# Sequence changes in a minibinder against a DUF7079 domain-containing protein from *Leptospira*

Target, DUF7079 domain-containing protein: MKTSERTVLWVVFSELYLDTALQEEDYSRIALVIAKSPFSIEDAKRIDKYEVFPLLQWNLLSAGGIWDSFDHKWLVESISKSFERRGRFGHFVVKIFYFIFEWMHKDAWQRIQFAYDAQVRHNDLPK

Starting binder, 65 residues: PPRYLRRLMAAAGPPADAVLENVYRKLRAMGFSEEEIDAIFREALPLPRDWRGDDDEEGPPARRR

The predicted pose of the binder on its target:
């Protein structure tokens, strides 16, 4: 079971929902976490969309959402509970809201993708 | 707009409240009822439970009978 590897991604993706400007170093670090994980970049995007986004998007919409970081234990417990209890209606709602709000995340994921591709190419080169 | 959405908009503040209102209008245009829209926002955007947002009942003292 890859539960601990999944929670590492939850924590690192939570940074996308803080009210702080991320730098290229941050996107590269996030990409490296994905590259070292057992998940593909496409699986990582799905984990963000279906597991992290539904919990944390509120922070991006709140004028009072000035968190330095999310409490990791709270984050893991909350994502687990949210995902576990989500039914067909909840899944439908996530798809609708992600479609509406994905524009807020497109640039970040493009930068993560670029860094990921560069890191994977480096690691895939024959010696 | 539904009661839960009004609470979300109050907590969100001006830039985000306009986005929430736009989503509400899109959901209305898609044919969702006010009750369905309320359920959608409760599902999508849970508020923390430790806040007190119930200020709806301060009418005159009720006289029984």
């Amino acid at each position: 079971m890859k539960t601990s590897e999944r929670t590492v991604l939850w924590v690192v993706f939570s940074e996308l929902y803080l009210d702080t400007a991320l730098q290229e170093e941050d996107y590269s670090r996030i990409a490296l976490v994905i590259a070292k994980s057992p998940f593909s970049i496409e699986d990582a995007k799905r984990i963000d969309k279906y597991e992290v986004f539904p919990l944390l998007q509120w922070n991006l919409l709140s004028a009072g959402g000035i968190w330095d970081s999310f409490d990791h234990k709270w984050l893991v417990e909350s994502i687990s509970k949210s995902f576990e209890r989500r039914g067909r209606f909840g899944h439908f709602v996530v798809k609708i809201f992600y479609f509406i709000f994905e524009w807020m995340h497109k640039d970040a994921w493009q930068r993560i993708q670029f860094a990921y591709d560069a890191q994977v190419r480096h690691n895939d080169l024959p010696k | 707009p539904p009661r839960y959405l009004r609470r979300l908009m109050a907590a969100a503040g001006p830039p985000a409240d306009a986005v929430l209102e736009n989503v509400y209008r899109k959901l209305r245009a898609m044919g969702f009822s006010e009750e369905e829209i309320d359920a959608i926002f409760r599902e999508a955007l849970p508020l923390p439970r430790d806040w007190r947002g119930d200020d709806d009942e301060e009418g005159p003292p009720a006289r029984r009978r």

All structures and outcomes below are computed, not measured, and whether any of these designs really binds is unknown.

## I40V

The I40V mutant comes out behind the working design in the prediction, so I40 stays. This residue sits in the binder's helix 3, where isoleucine packs against V93 and F97 of the target. Valine is also greasy but one carbon shorter, so it probably fills this hydrophobic spot less well. The mutant's predicted pose is too uncertain for its own contacts to be read.

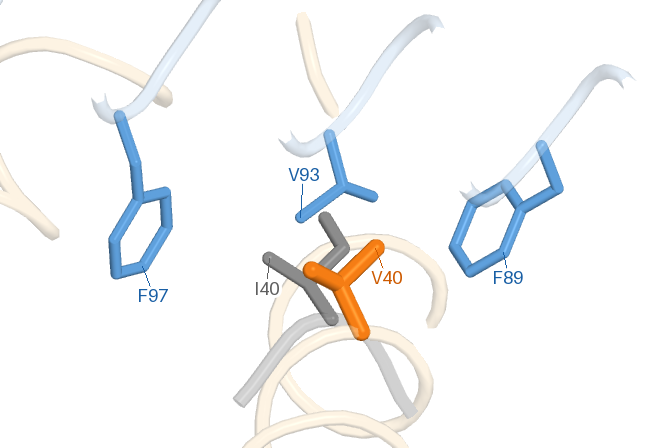
Close-up of I40V, laid onto the earlier design's pose, with the old side chain in gray, the new one in orange and target residues F89, V93 and F97 in blue. Here and below, any dashes link polar atoms that lie close in one sampled model; the description keeps to bonds found in a majority of the models.

## R63H

Changing R63 to histidine puts the mutant ahead in the prediction, and H63 is carried forward. Position 63 lies in the binder's C-terminal loop. The arginine has no lasting contact with the target, whereas H63 forms backbone-to-backbone hydrogen bonds with target D68 and S69. Nearby, binder P60 now packs on target W74. Since the new bonds run through the backbone, the imidazole ring itself may matter only indirectly.

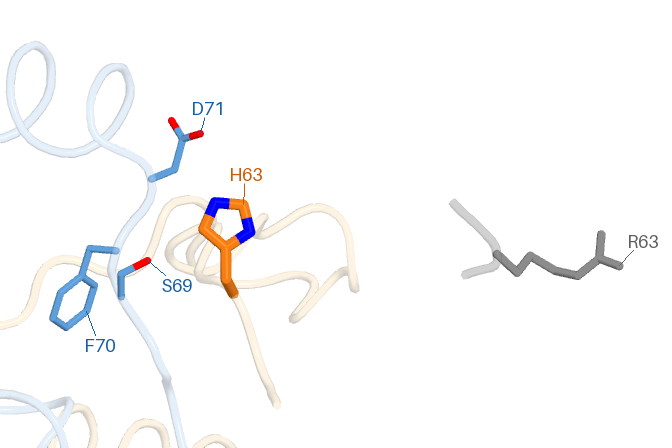
Close-up of R63H, with the old binder laid onto the new pose and target residues S69, F70 and D71 drawn.

## P15L + E43L

This double mutant falls far behind in the prediction, and neither change is kept. P15, at the start of helix 2, makes only slight contact with target A63. E43, in helix 3, lies against target F89, G90 and V93. With both leucines in place the model settles on no trustworthy pose, so the contacts cannot show which change does the harm, or whether both do.

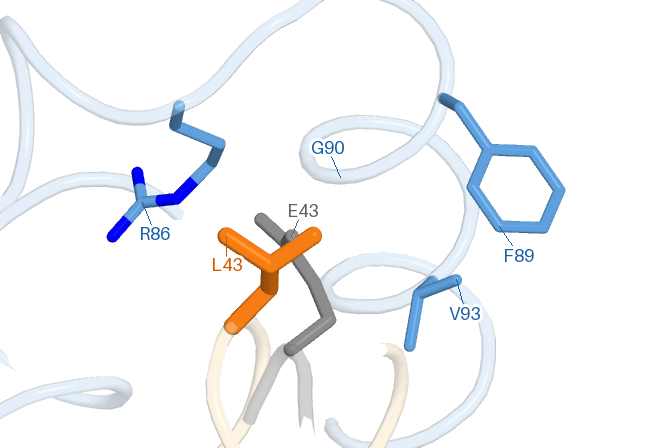
Close-up of E43L, one of the two changes, with target residues R86, F89, G90 and V93 drawn.

## P46A

The P46A mutant comes out behind, and the proline stays. P46 is in helix 3 and has no steady contact with the target, so no lost contact explains the result. Proline restricts the backbone more than alanine does, so the change may act on the binder's own shape. The mutant's pose is too uncertain to test that idea.

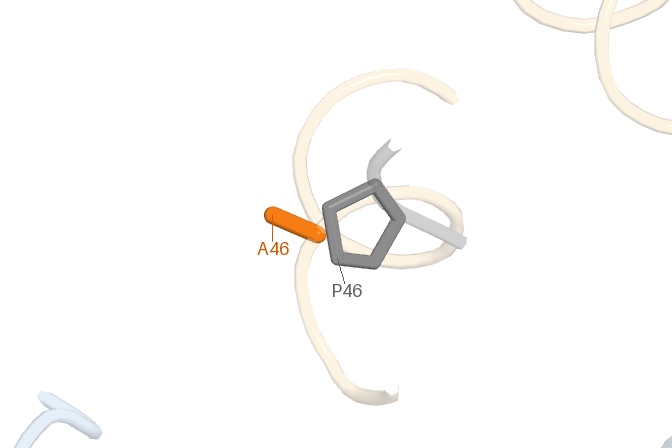
Close-up of P46A, where no target residue is close enough to be drawn.

## M30F + R65F

Together these two phenylalanines leave the mutant behind in the prediction, and the working design is unchanged. M30, near the end of helix 2, only grazes target I96, and F30 holds no steady contact. R65, the last residue of the binder, packs on target D68, and F65 loses that contact. Losing a positive charge beside an acidic residue may contribute, but the pair is not separated here. The binder also shifts on the target: L8 and A11 gain contact with W58, while L20 loses it and L27 leaves I100.

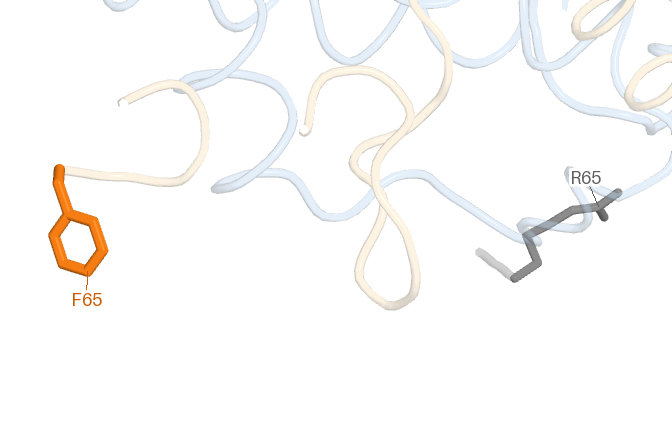
Close-up of R65F, one of the two changes, with the old binder laid onto the new pose and no target residue close enough to be drawn.

## W51F

The W51F mutant is behind in the prediction, so the tryptophan remains. W51 sits late in helix 3 and has no steady target contact in the working design. F51 actually gains one, packing on target L55, and binder A16 now reaches target L61. The contacts therefore do not explain the loss.

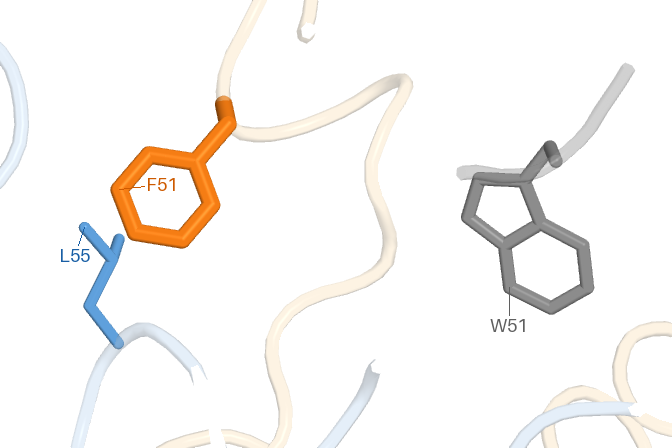
Close-up of W51F, with the old binder laid onto the new pose and target residue L55 drawn.

## A62H

A62H draws level with the working design, and alanine is retained. Position 62 is in the C-terminal loop, and both side chains pack on target W67. Histidine brings a larger, more polar ring, yet it touches the same target residue, which fits the absence of any predicted gain.

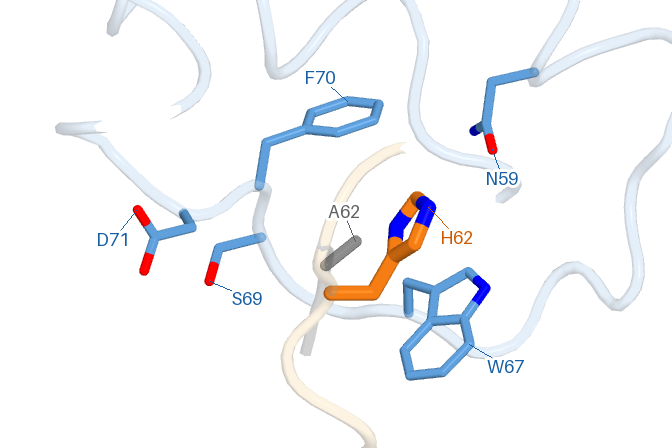
Close-up of A62H, with target residues N59, W67, S69, F70 and D71 drawn.

## R65D

The R65D mutant comes out behind, and R65 stays. The arginine packs on target D68, and aspartate has no steady contact there. The likely reason is charge: an acid would face another acid where the arginine offers the opposite sign. The pose shifts too. H63 loses its backbone hydrogen bond with target S69, even as L8 gains W58, A16 gains L61 and L45 gains F97.

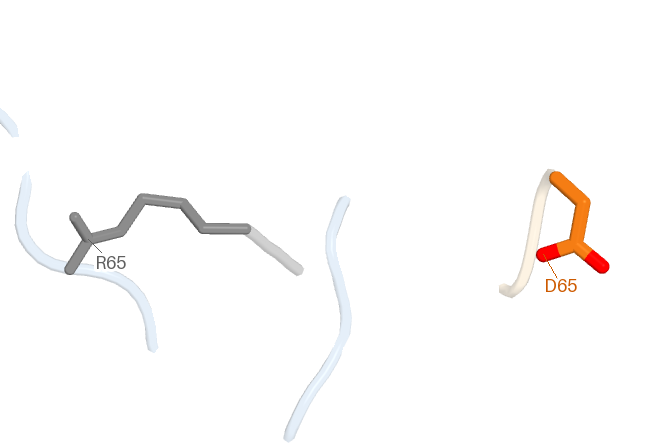
Close-up of R65D, with the old binder laid onto the new pose and no target residue close enough to be drawn.

## P48Y

The P48Y mutant comes out far ahead in the prediction, and Y48 joins the working design. In helix 3, P48 has no steady contact, while Y48 packs on target W58. An aromatic ring offers a broad surface to the tryptophan, which probably helps. The binder also resettles: L8 now packs on W58, P15 on S62, and A16 forms a backbone-to-backbone hydrogen bond with L61. L45 gives up its own contact with W58.

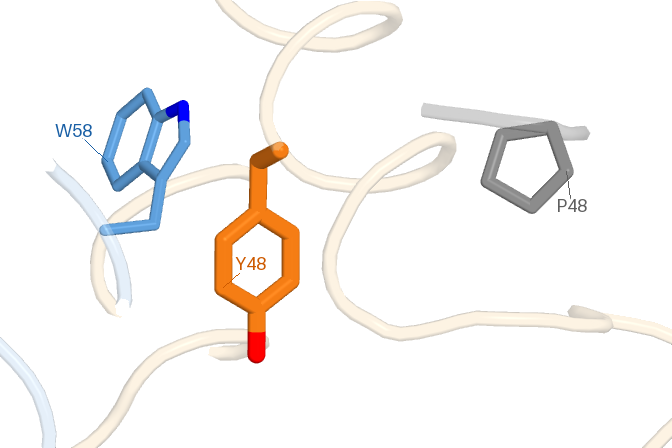
Close-up of P48Y, with the old binder laid onto the new pose and target residue W58 drawn.

## A12M + L47M

This double mutant comes out ahead, and both methionines are carried forward. In helix 1, A12 has no steady contact, whereas M12 packs on target W58 and L61. In helix 3, L47 packs on target P54. M47 instead packs on W58, G90, V93 and V94, and its backbone hydrogen-bonds to W58. Long, greasy side chains seem to suit this hydrophobic surface, though the two contributions are not separated. A16 loses its contacts with L61 and P15 its contact with S62, so the gain has a cost.

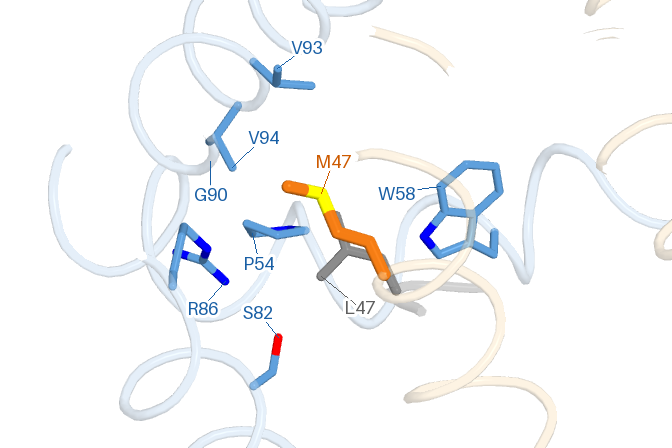
Close-up of L47M, one of the two changes, with target residues P54, W58, S82, R86, G90, V93 and V94 drawn.

## V23K

Lysine at position 23 puts the mutant behind in the prediction, and valine stays. V23 lies in helix 2 against target I100 and F101. K23 still packs on both, so the contact list alone does not account for the loss. A plausible reason is that lysine brings a positive charge to a greasy patch that offers it no partner.

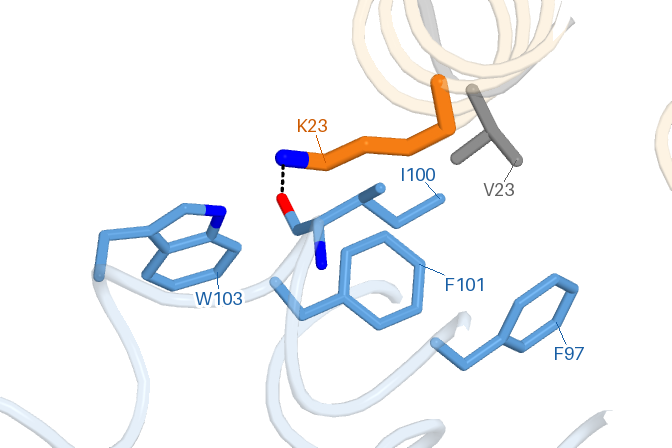
Close-up of V23K, with target residues F97, I100, F101 and W103 drawn.

## A62L

The A62L mutant is about even with the working design, and A62 is kept. In the current pose this loop alanine packs on target I66, while the bulkier leucine only skims it. Extra greasy bulk finds no additional hold here, in keeping with the flat result.

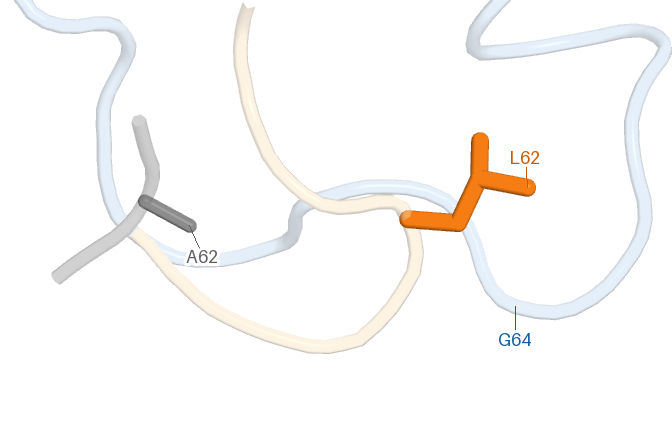
Close-up of A62L, with the old binder laid onto the new pose and target residue G64 drawn.

## P15V

P15V makes no real difference in the prediction, so P15 stays. At the start of helix 2, proline and valine both pack on target A63. The two side chains are similar in size and both nonpolar, which probably explains why they are interchangeable.

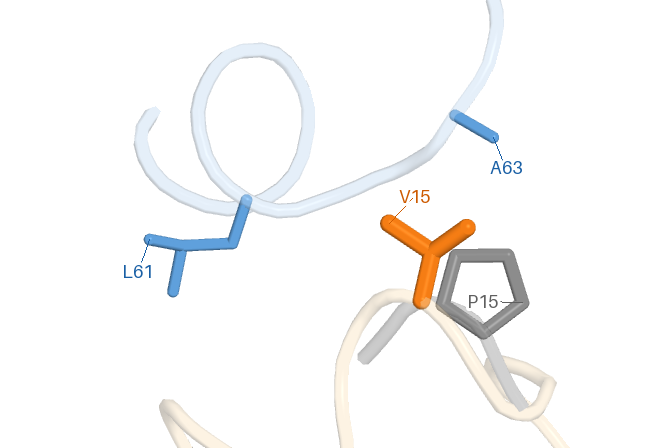
Close-up of P15V, with target residues L61 and A63 drawn.

## M12F

The M12F mutant comes out behind, leaving M12 in place. Methionine in helix 1 packs on target W58 and L61. Phenylalanine keeps both and adds S62, and F41 elsewhere gains F97. With more contacts and a poorer outcome, the contacts offer no explanation. The stiffer ring may simply fit less comfortably.

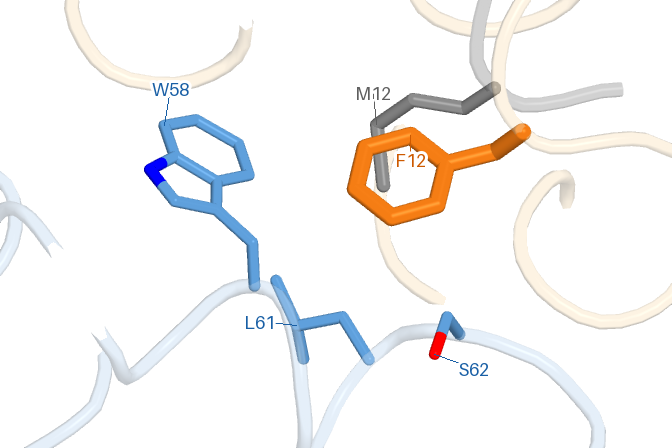
Close-up of M12F, with target residues W58, L61 and S62 drawn.

## I40L + M47K

This double mutant lands far behind, and both changes are dropped. In helix 3, L40 keeps target F97 but trades V93 for F89. K47 loses everything M47 had: the backbone hydrogen bond to W58 and the packing on W58, G90, V93 and V94. A charged side chain is probably a poor match for that greasy surface, although the changes were made together. Binder D50 also loses its hydrogen bond to target S82.

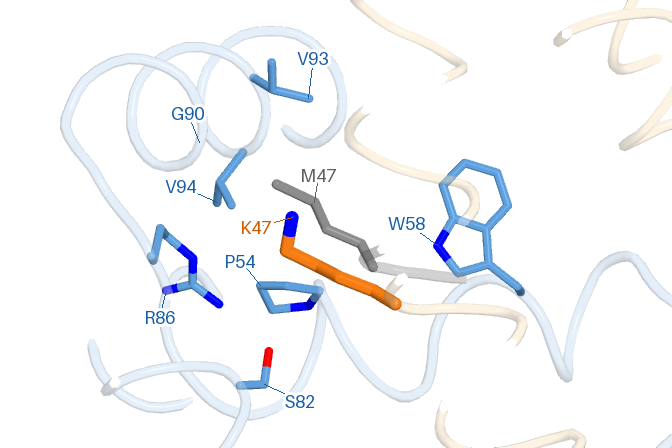
Close-up of M47K, one of the two changes, with target residues P54, W58, S82, R86, G90, V93 and V94 drawn.

## E43D

E43D is roughly level with the working design, and glutamate is retained. In helix 3, E43 packs on target F89, G90 and V93. D43 keeps F89 and V93, and its side chain hydrogen-bonds to the backbone of G90. The shorter acid preserves the charge and most of the contact, which may be why little changes.

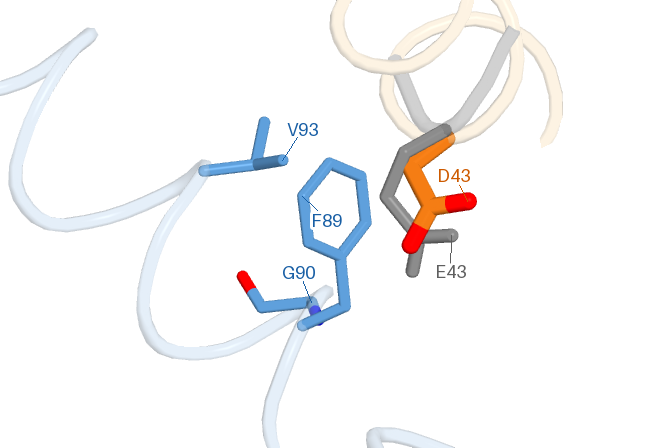
Close-up of E43D, with target residues F89, G90 and V93 drawn.

## V23T

Threonine at position 23 matches the working design in the prediction, and V23 stays. T23 touches target F97, I100 and F101 only lightly, where valine packs on I100 and F101. It is close to valine in size and carries no charge, which may be why the helix 2 site tolerates it.

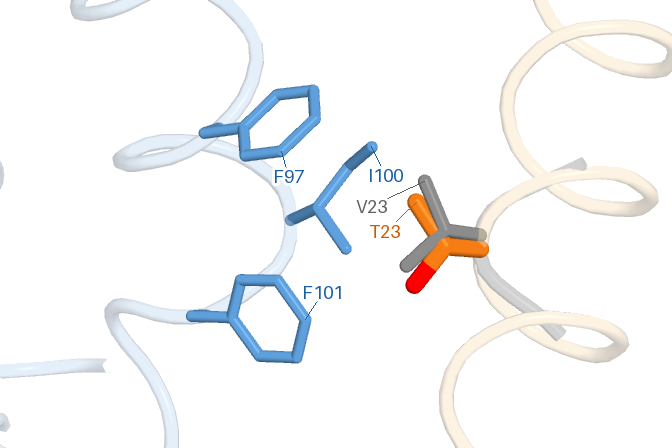
Close-up of V23T, with target residues F97, I100 and F101 drawn.

## L8M + E43A

This double mutant also comes out about even, and neither change is adopted. In helix 1, M8 packs on target W58 just as L8 does. In helix 3, A43 keeps F89 and V93 but loses G90. Contacts shift elsewhere: V23 gains F97 and I40 gains I96, while M12 loses L61 and A44 loses W58. Gains and losses may offset one another.

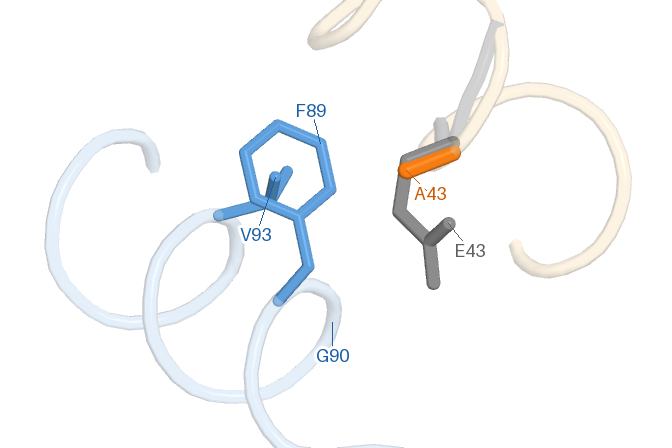
Close-up of E43A, one of the two changes, with target residues F89, G90 and V93 drawn.

## The best design overall

The best design carries A12M, L47M, P48Y and R63H, and comes out far ahead of the starting binder in the prediction: PPRYLRRLMAAMGPPADAVLENVYRKLRAMGFSEEEIDAIFREALPMYRDWRGDDDEEGPPAHRR

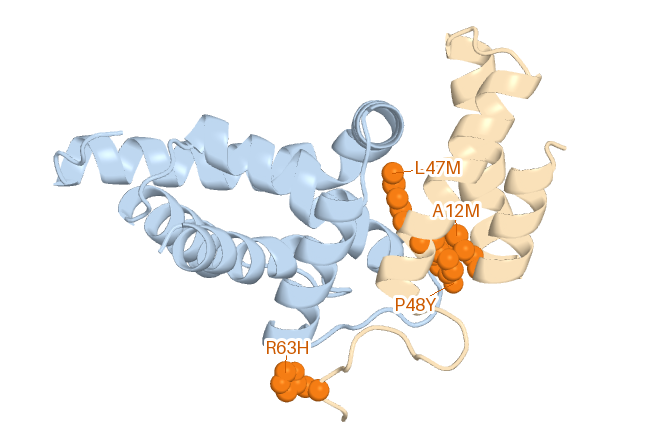
The whole final complex, with the target in pale blue, the binder in pale orange and the side chains that differ from the start as orange spheres.

## What this target wants from a binder

The predictions favor a binder that covers target W58 with large, uncharged side chains. In the best design L8, M12, M47 and Y48 all pack there. Tyrosine at 48 has the clearest support, because it was tried alone. Methionine at 12 and 47 arrived as a pair, but phenylalanine at 12 does worse, so more bulk is not automatically better. Lysine at 47 is best avoided, with the caution that it was tried only alongside I40L.

Against the greasy patch of target V93, F97, I100 and F101, position 40 favors isoleucine over the shorter valine. Position 23 accepts valine or threonine but not lysine, which points to a small, uncharged side chain.

Some positions leave room. Position 43 tolerates glutamate, aspartate and, alongside L8M, alanine, so its charge does not appear essential. Leucine there was tried only with P15L, in a mutant that fared badly. Position 15 accepts proline or valine, and position 62 accepts alanine, histidine or leucine.

At the C-terminus, the predictions favor H63 and an arginine at 65. Aspartate at 65 does worse, as does phenylalanine when paired with M30F. P46 and W51 are also worth keeping, even though the contacts seen when each was changed do not explain the poorer outcomes.